User: A proline sits in a loop just past a helix on my target, a putative beta-lactamase-inhibitor-like PepSY-like domain-containing protein from Alistipes. My binder is an antibody Fv, numbered sequentially along each chain.

Target: MKRFWIALLGAGLFATAAFAGGDEVPVRMHELPDAAKTLVKKYFHDIEVVSATMEKGVAPSYEVKLADGTKIDFDARGEWTDVERPGGVVPDGLIPQPILKFVAANYPGRHVRGVERDGRNHEITLDNGLELKFNRRFRLVETDH

Starting Fv: VH: QVQLQHSGGGLEQPGGSLRISCAASGFDFDEVAFSWVRQAPGKGLQWVSTISANGGNTHYADSVRGRFTVSRDTSKNMVYLQMNSLRVEDTALYYCVKLDYLDHFWGQGTLVTVSS VL: DIQMTQSPATLSVSPGETVTLSCRASQSIYSGLAWYRHKAGQAPMILVSGASTLASGAPARFSGSGYGTEFTLTITSLQSEDFAVYYCLQYFSSPYTFGQGTKVEVK

In silico complex, binder last:
């Protein structure tokens, strides 16, 4: 089921459920899964955390916002699913090396401002807004503007 | 072993044209971007142009935009710089640079001299 | 355009010394910085990329550090081939720009 469909027709087609965008609750950093705390400490320890929230559901998810505008989403196990840095660069350690090589070779002078992963697939957002989707073998399968 | 072999340098008059070339071997040519970098006599290094691995993205320094064209030929493993409307200030040693993500490799350069 | 400023302009040292070269960017380039050694009559040689990653084939006596706007290259136990001009390059954003160079010369 497409998230875009829910956003456009969610009130009509899928809105019979009591889903509300206010199902997020604040949490303290120590209440995050260990993997999420480890990631923030490893890559972002010098940047103040301005909020951490848990989204309720069948399996909870988490979001951390940093003072520099960085936003990191985590699944229920605390594995990151989305890292966005709208005025910055996603740390190279969060991006598979084949994808970094691809971007350096095919988009020299561009940098990654966002990365999303779903299982073994990755979606990269470059600083110019170009979106690159990679399959589990790190091959480019889609380019969106 | 990575090799970048230059050719095509020489003497030209202002307003003339010249094409310089870089023959690449020892790596997967289609997987890397290339840059041209030049050094005028007694000066530092100056970036000139970059071409992406698939050839679809090209970039130029302002001083050469509209006059120089970078290109590549996968069948020959060649990178080219076509230099038109040459000026005296284009006189330099021109380097071809392989841009791998973590490894950059430079050729020995080819001299372009522009004088009347 | 991102300006890269190297310091010092010239460094007079003896073989075997440890030296540190500096490079400053006019705005954040994160880790998009490379260091090169350029000996007269030879092609430039990459030493460090990504601010701190030692290039394949670069001698282990070289190390880089920095993030954002301030970067350093350290050469431990300076060898005879290390008397050369050193350049930093930002390749974070087009147009790519070099620092003006630091000449390391024998004392």
């Amino acid at each position: 089921m497409k998230r875009f469909w829910i956003a456009l027709l969610g009130a009509g087609l899928f809105a019979t459920a009591a889903f509300a965008g206010g199902d997020e609750v604040p949490v303290r950093m120590h209440e995050l899964p260990d993997a999420a705390k480890t990631l923030v400490k490893k890559y972002f320890h010098d940047i103040e955390v301005v909020s951490a929230t848990m989204e309720k559901g069948v399996a909870p998810s988490y979001e951390v916002k940093l003072a520099d505008g960085t936003k990191i989403d985590f699944d229920a196990r605390g594995e990151w699913t989305d890292v966005e840095r709208p005025g910055g660069v996603v740390p190279d350690g969060l991006i598979p090396q084949p994808i970094l090589k691809f971007v350096a070779a095919n988009y020299p002078g561009r940098h990654v401002r966002g990365v999303e992963r779903d299982g073994r697939n990755h979606e990269i957002t470059l600083d110019n807004g170009l979106e690159l989707k990679f399959n589990r073998r790190f091959r480019l399968v889609e380019t969106d503007h | 072993q990575v090799q970048l072999q230059h050719s095509g340098g020489g003497l030209e008059q202002p307003g003339g044209s010249l094409r310089i070339s870089c023959a690449a071997s020892g790596f997967d040519f289609d997987e890397v971007a290339f840059s041209w970098v030049r050094q005028a006599p007694g000066k530092g290094l100056q970036w000139v142009s970059t071409i992406s691995a698939n050839g679809g993205n090209t970039h130029y320094a302002d001083s050469v935009r509209g006059r120089f064209t970078v290109s590549r030929d996968t069948s020959k493993n060649m990178v080219y710089l076509q230099m038109n409307s040459l000026r005296v200030e284009d006189t330099a040693l021109y380097y071809c640079v392989k841009l791998d993500y973590l490894d950059h490799f430079w050729g020995q350069g080819t001299l372009v001299t522009v004088s009347s | 355009d991102i300006q890269m400023t190297q310091s010092p302009a010239t460094l007079s040292v003896s073989p075997g010394e440890t030296v540190t070269l500096s490079c400053r960017a006019s705005q954040s380039i994160y880790s998009g910085l490379a260091w090169y050694r350029h000996k007269a009559g030879q092609a430039p040689m990459i030493l460090v990329s990504g601010a701190s990653t030692l290039a394949s084939g670069a001698p282990a006596r070289f190390s880089g550090s920095g993030y954002g706007t301030e970067f350093t290259l350290t050469i431990t136990s300076l060898q005879s081939e290390d008397f050369a001009v050193y350049y930093c390059l930002q390749y974070f954003s087009s147009p790519y720009t070099f620092g003006q160079g630091t000449k390391v010369e024998v004392k």

How does it meet the site?

Reply: None of these binders has been made or assayed, so all structures and binding effects are predictions. VH T50 and S52 lie against that proline, target P108, while VH Y101 meets the nearby helices. VL reaches target V89, G109 and H111. This Fv is our first template, the design each mutant is built on and compared with until a better one replaces it.

User: What does D to K at VH position 100 do?

Reply: It is predicted to diminish binding sharply. In CDR-H3, D100 grazes target K101, and the mutant has no reliable placement on the target. Two positive charges side by side probably repel. The template stays.

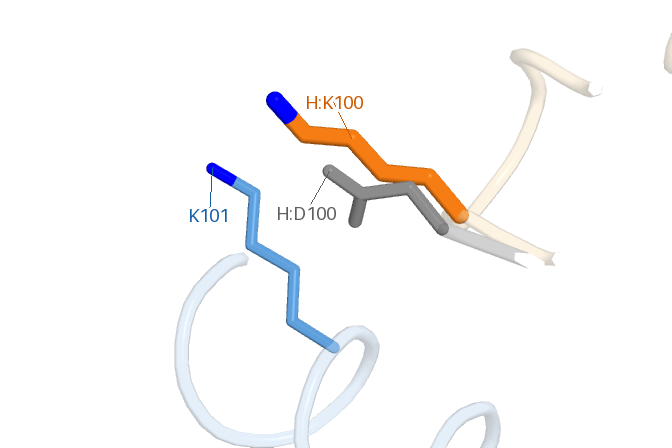
D to K at VH position 100 near target K101, with the old side chain gray, the new one orange and the target blue. Each close-up shows one of several predicted models, with close polar atoms joined by dashes; the text goes by what most predictions agree on, which may be fewer bonds.

User: And S to F at VL position 94?

Reply: A large boost in binding is predicted, making this the template. The CDR-L3 serine only brushes target G109, whereas phenylalanine covers both P108 and G109. Proline's ring and glycine's exposed backbone suit a flat aromatic partner, which apparently outweighs VL Y96 losing its contact and hydrogen bond with G109.

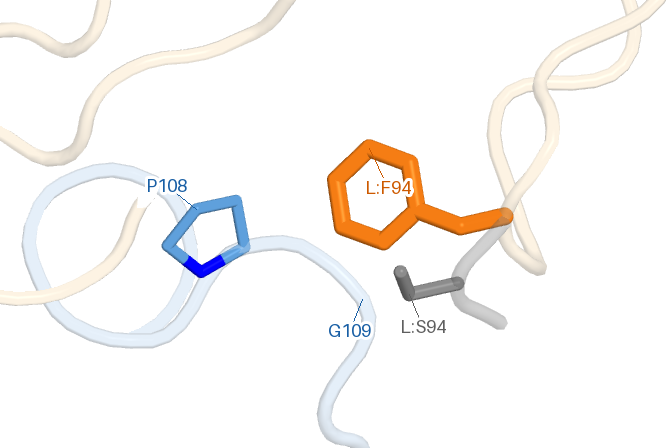
S to F at VL position 94, with target P108 and G109.

User: What about S to G at VH position 52, with Y to W at VL position 30?

Reply: Predicted binding is greatly diminished, so neither is kept. S52 in CDR-H2 rests against target N106 and P108, and Y30 in CDR-L1 against G88 and V89. Glycine may loosen its loop or tryptophan may crowd the target, but the mutant docks too uncertainly to tell.

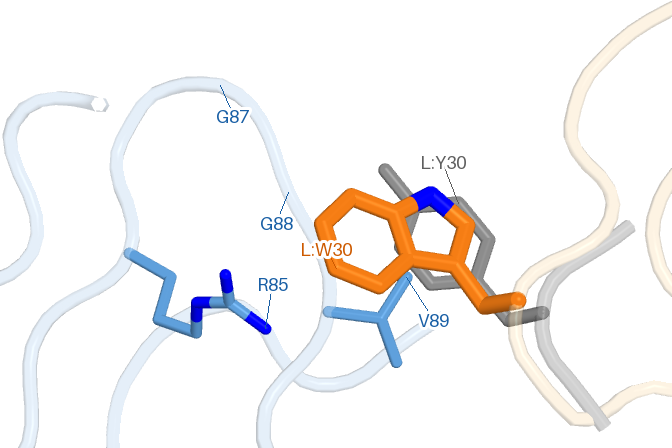
Y to W at VL position 30, with target R85, G87, G88 and V89.

User: Suppose I combine D to K at VH position 100, Y to N at VL position 30 and F to Y at VL position 92.

Reply: That is predicted to diminish binding severely, leaving the template unchanged. F92 in CDR-L3 touches target V89 and H111, with a backbone hydrogen bond to the latter, but the mutant's contacts are unresolved. The lysine was already damaging alone, so we learn little about either VL mutation.

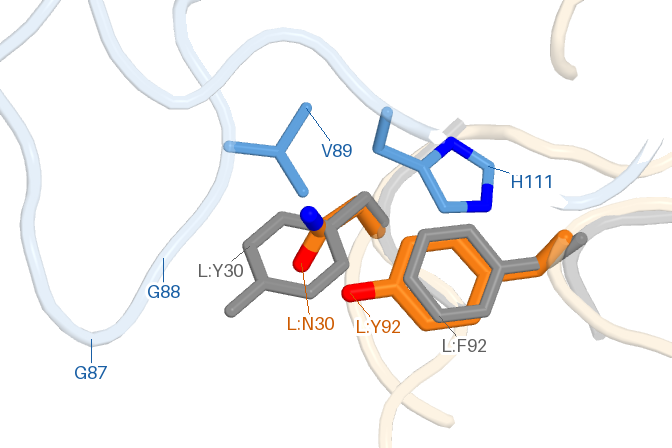
F to Y at VL position 92 and Y to N at VL position 30, overlaid on the template's pose near target G88, V89 and H111.

User: How does S to R at VH position 52 fare?

Reply: This single mutation is predicted to diminish binding drastically and is dropped. Serine fits close against target N106 and P108, and with arginine no dependable complex emerges. There is probably too little room for a long, charged side chain.

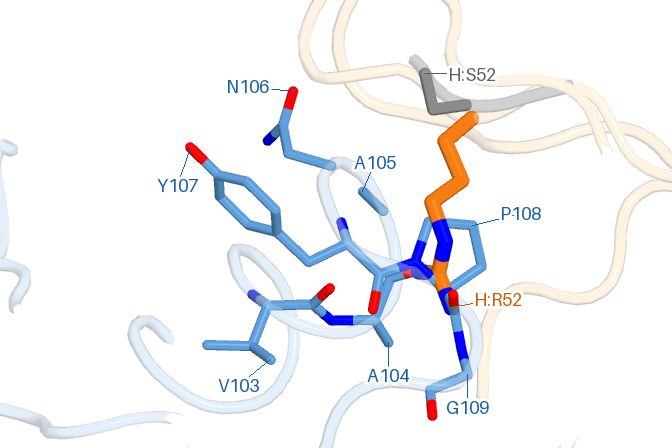
S to R at VH position 52, overlaid on the template's pose near target N106, Y107 and P108.

User: Take Y to H at VH position 101, S to Y at VL position 31 and F to L at VL position 94.

Reply: The trio is predicted to diminish binding heavily, and the template stands. Y101 in CDR-H3 hydrogen-bonds to target D92 and lies along L100 and K101, while VL S31 skims D92. The mutant's position is unclear. Histidine may fall short of D92, the new tyrosine may crowd it, or leucine may cover P108 poorly.

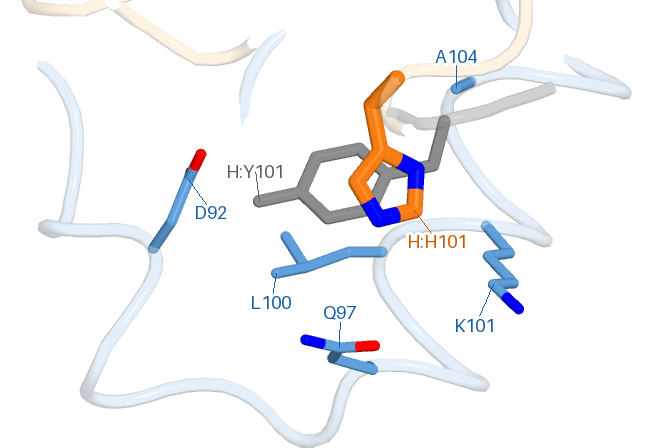
Y to H at VH position 101, overlaid on the template's pose near target D92, L100 and K101.

User: What of S to A at VH position 52 and L to M at VH position 99?

Reply: Together they are predicted to boost binding, and both enter the template. Alanine keeps serine's contacts with target N106 and P108, and a small nonpolar group plausibly suits the proline better. Neither residue at position 99 in CDR-H3 engages the target steadily, though VH Y101 trades its close contact with D92 for one with A104, keeping the hydrogen bond. Neither mutation can take sole credit.

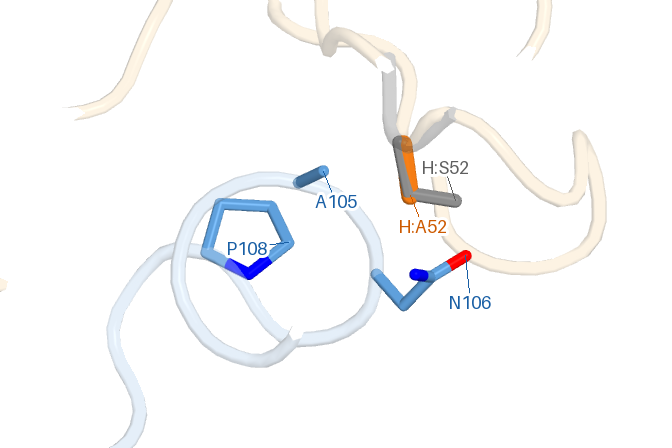
S to A at VH position 52, with target A105, N106 and P108.

User: Consider A to G at VH position 53, Y to P at VH position 101 and F to G at VL position 94.

Reply: They are predicted to diminish binding steeply and are discarded. A53 in CDR-H2 touches target A105, with a hydrogen bond between their backbones, and the other two supply aromatic rings. The mutant finds no convincing fit, probably because so much contact surface disappears at once.

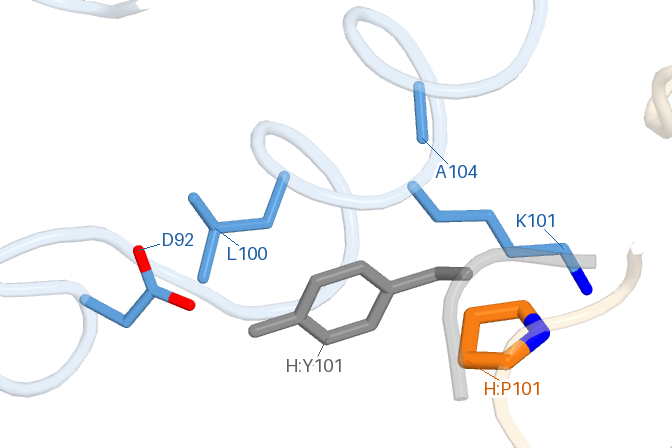
Y to P at VH position 101, overlaid on the template's pose near target D92, L100, K101 and A104.

User: And H to Y at VH position 59, D to W at VH position 100 and F to D at VL position 94?

Reply: Binding is predicted to diminish a great deal, so the template holds. In CDR-H2, Y59 lies against target P108 and hydrogen-bonds to its backbone, where histidine hardly reached. VL Y96 also regains its bond to G109. However, W100 replaces the template's salt bridge to K101 with simple contact, and D94 leaves P108 and only skims G109. Losing that aromatic cover is a plausible cause, though it isn't isolated.

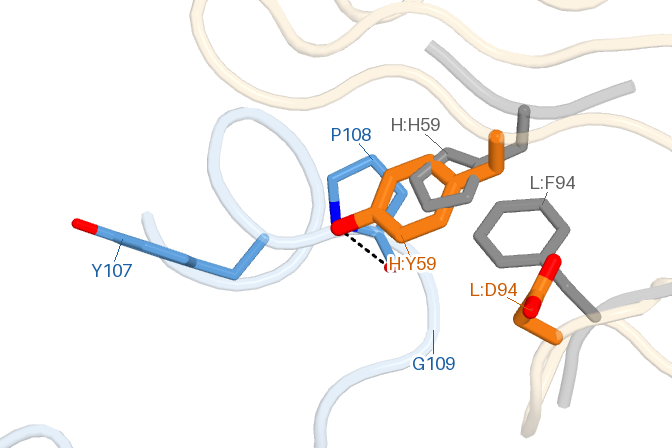
F to D at VL position 94 and H to Y at VH position 59, with target Y107, P108 and G109.

User: What happens with N to L at VH position 57, Y to F at VH position 101 and F to W at VL position 94?

Reply: These are predicted to diminish binding, and none is retained. In CDR-H2, leucine meets target Y107 but loses asparagine's hydrogen bond to the N106 backbone. F101 still touches L100, K101 and A104, yet has no hydroxyl for D92. W94 keeps the same partners as phenylalanine, so the lost hydrogen bonds are the likelier explanation.

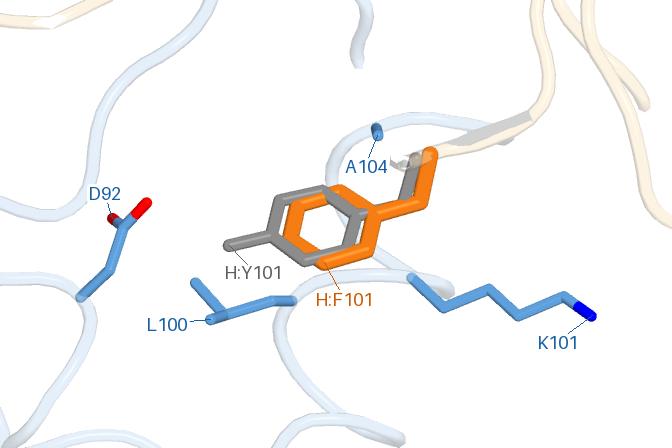
Y to F at VH position 101, with target D92, L100, K101 and A104.

User: How about Y to G at VH position 101 and Y to L at VL position 30?

Reply: The pair is predicted to diminish binding substantially and is set aside. Glycine gives up target D92, L100 and K101 and scarcely reaches A104. Leucine keeps V89 but loses G88. The larger loss of contact is at VH 101, which probably dominates.

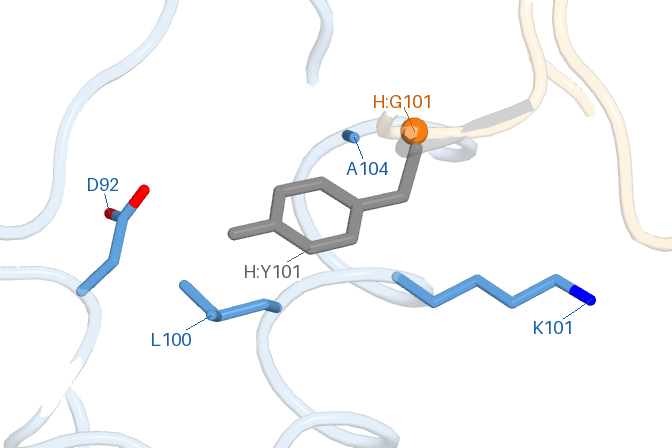
Y to G at VH position 101, with target D92, L100, K101 and A104.

User: And V to F at VH position 32, with Y to E at VL position 30?

Reply: The prediction is diminished binding, so we keep the template. In CDR-H1, phenylalanine only brushes target A105, just as valine does. Glutamate retains V89 but not G88. A charge beside nonpolar V89 may be unwelcome, or the added VH bulk may strain its loop.

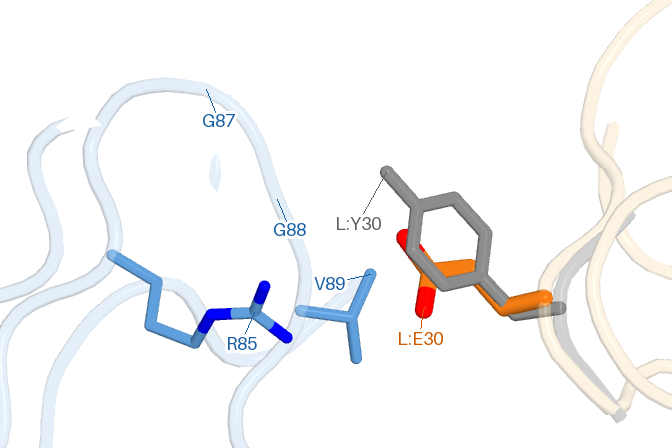
Y to E at VL position 30, with target R85, G87, G88 and V89.

User: What does S to Q at VL position 93 do?

Reply: It is predicted to leave binding essentially unchanged, and serine stays. Neither side chain at this CDR-L3 position makes lasting contact with the target, which fits the indifference.

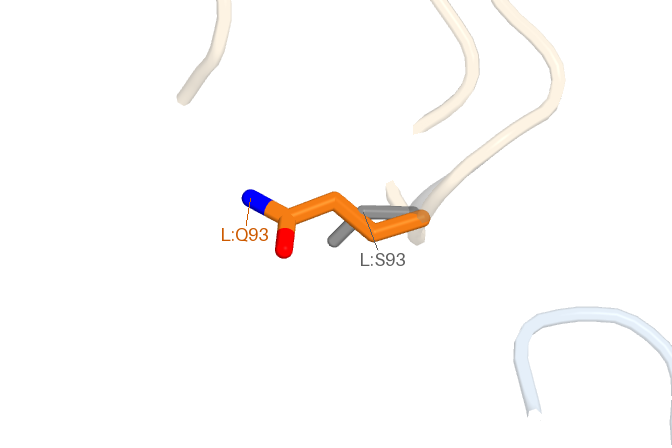
S to Q at VL position 93, with no target residue near enough to draw.

User: What about D to G at VH position 100, I to V at VL position 29 and Y to A at VL position 30?

Reply: This set is predicted to boost binding and becomes the template. Glycine gives up the salt bridge to target K101, alanine keeps V89 but loses G88, and position 29 in CDR-L1 stays off the target. Meanwhile VH Y101 regains close contact with D92, and VL Y96 hydrogen-bonds to the G109 backbone again. Smaller side chains may let the loops settle better, but their individual shares are unknown.

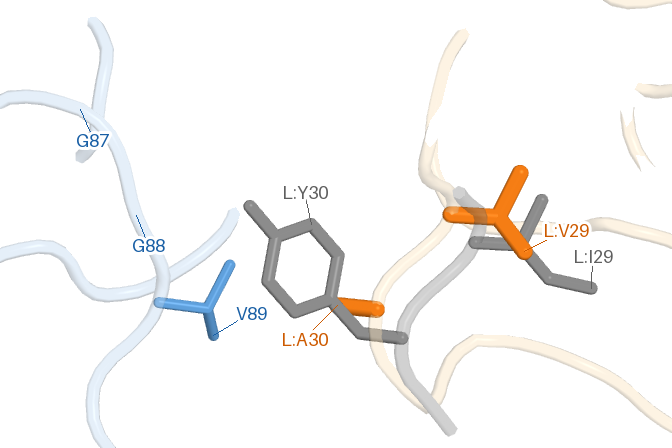
Y to A at VL position 30 and I to V at VL position 29, with target G87, G88 and V89.

User: And A to W at VH position 52, Y to F at VL position 91 and F to W at VL position 92?

Reply: They are predicted to diminish binding strongly, so the template remains. A52 nestles against target N106 and P108, F92 meets V89 and H111, and Y91 in CDR-L3 has no regular target partner. No trustworthy arrangement appears for the mutant. Crowding at position 52 would echo the arginine result, though the VL mutations may contribute.

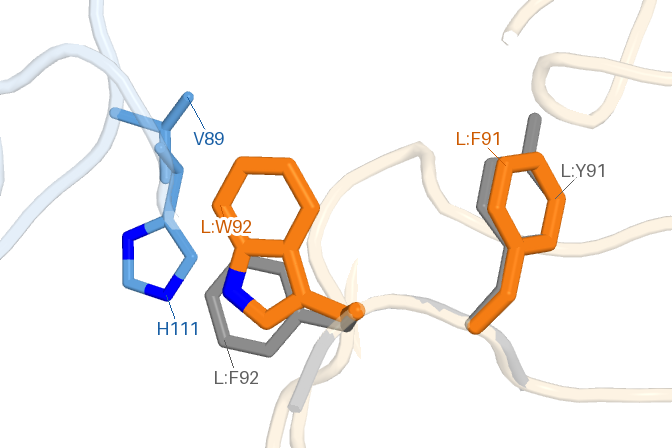
F to W at VL position 92 and Y to F at VL position 91, overlaid on the template's pose near target V89 and H111.

User: Which design is best overall?

Reply: The current template, with VH A52, M99 and G100 and VL V29, A30 and F94. Its modelled interface is confident, and it is predicted to bind far better than the starting Fv.

Final Fv: VH: QVQLQHSGGGLEQPGGSLRISCAASGFDFDEVAFSWVRQAPGKGLQWVSTIAANGGNTHYADSVRGRFTVSRDTSKNMVYLQMNSLRVEDTALYYCVKMGYLDHFWGQGTLVTVSS VL: DIQMTQSPATLSVSPGETVTLSCRASQSVASGLAWYRHKAGQAPMILVSGASTLASGAPARFSGSGYGTEFTLTITSLQSEDFAVYYCLQYFSFPYTFGQGTKVEVK

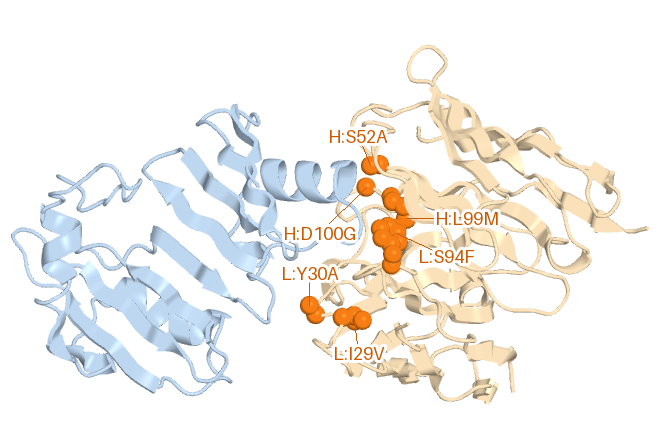
The whole final complex, with the target pale blue, the binder pale orange and side chains that differ from the start as orange spheres.

User: So what does this target want from a binder?

Reply: The predictions favor an aromatic ring at VL 94 over target P108 and G109, the clearest single gain, and a small side chain such as alanine at VH 52. They favor tyrosine at VH 101, whose ring meets L100, K101 and A104 while its hydroxyl bonds to D92, although that position only changes alongside others.

The best design also keeps hydrogen bonds to the target's backbone from VH A53, VH N57 and VL Y96, plus VL F92 against V89 and H111. It needs neither a large residue at VL 30 nor a salt bridge from VH 100. The predictions argue against lysine at VH 100, bulk at VH 52, and combinations that strip the rings from VH 101 or VL 94.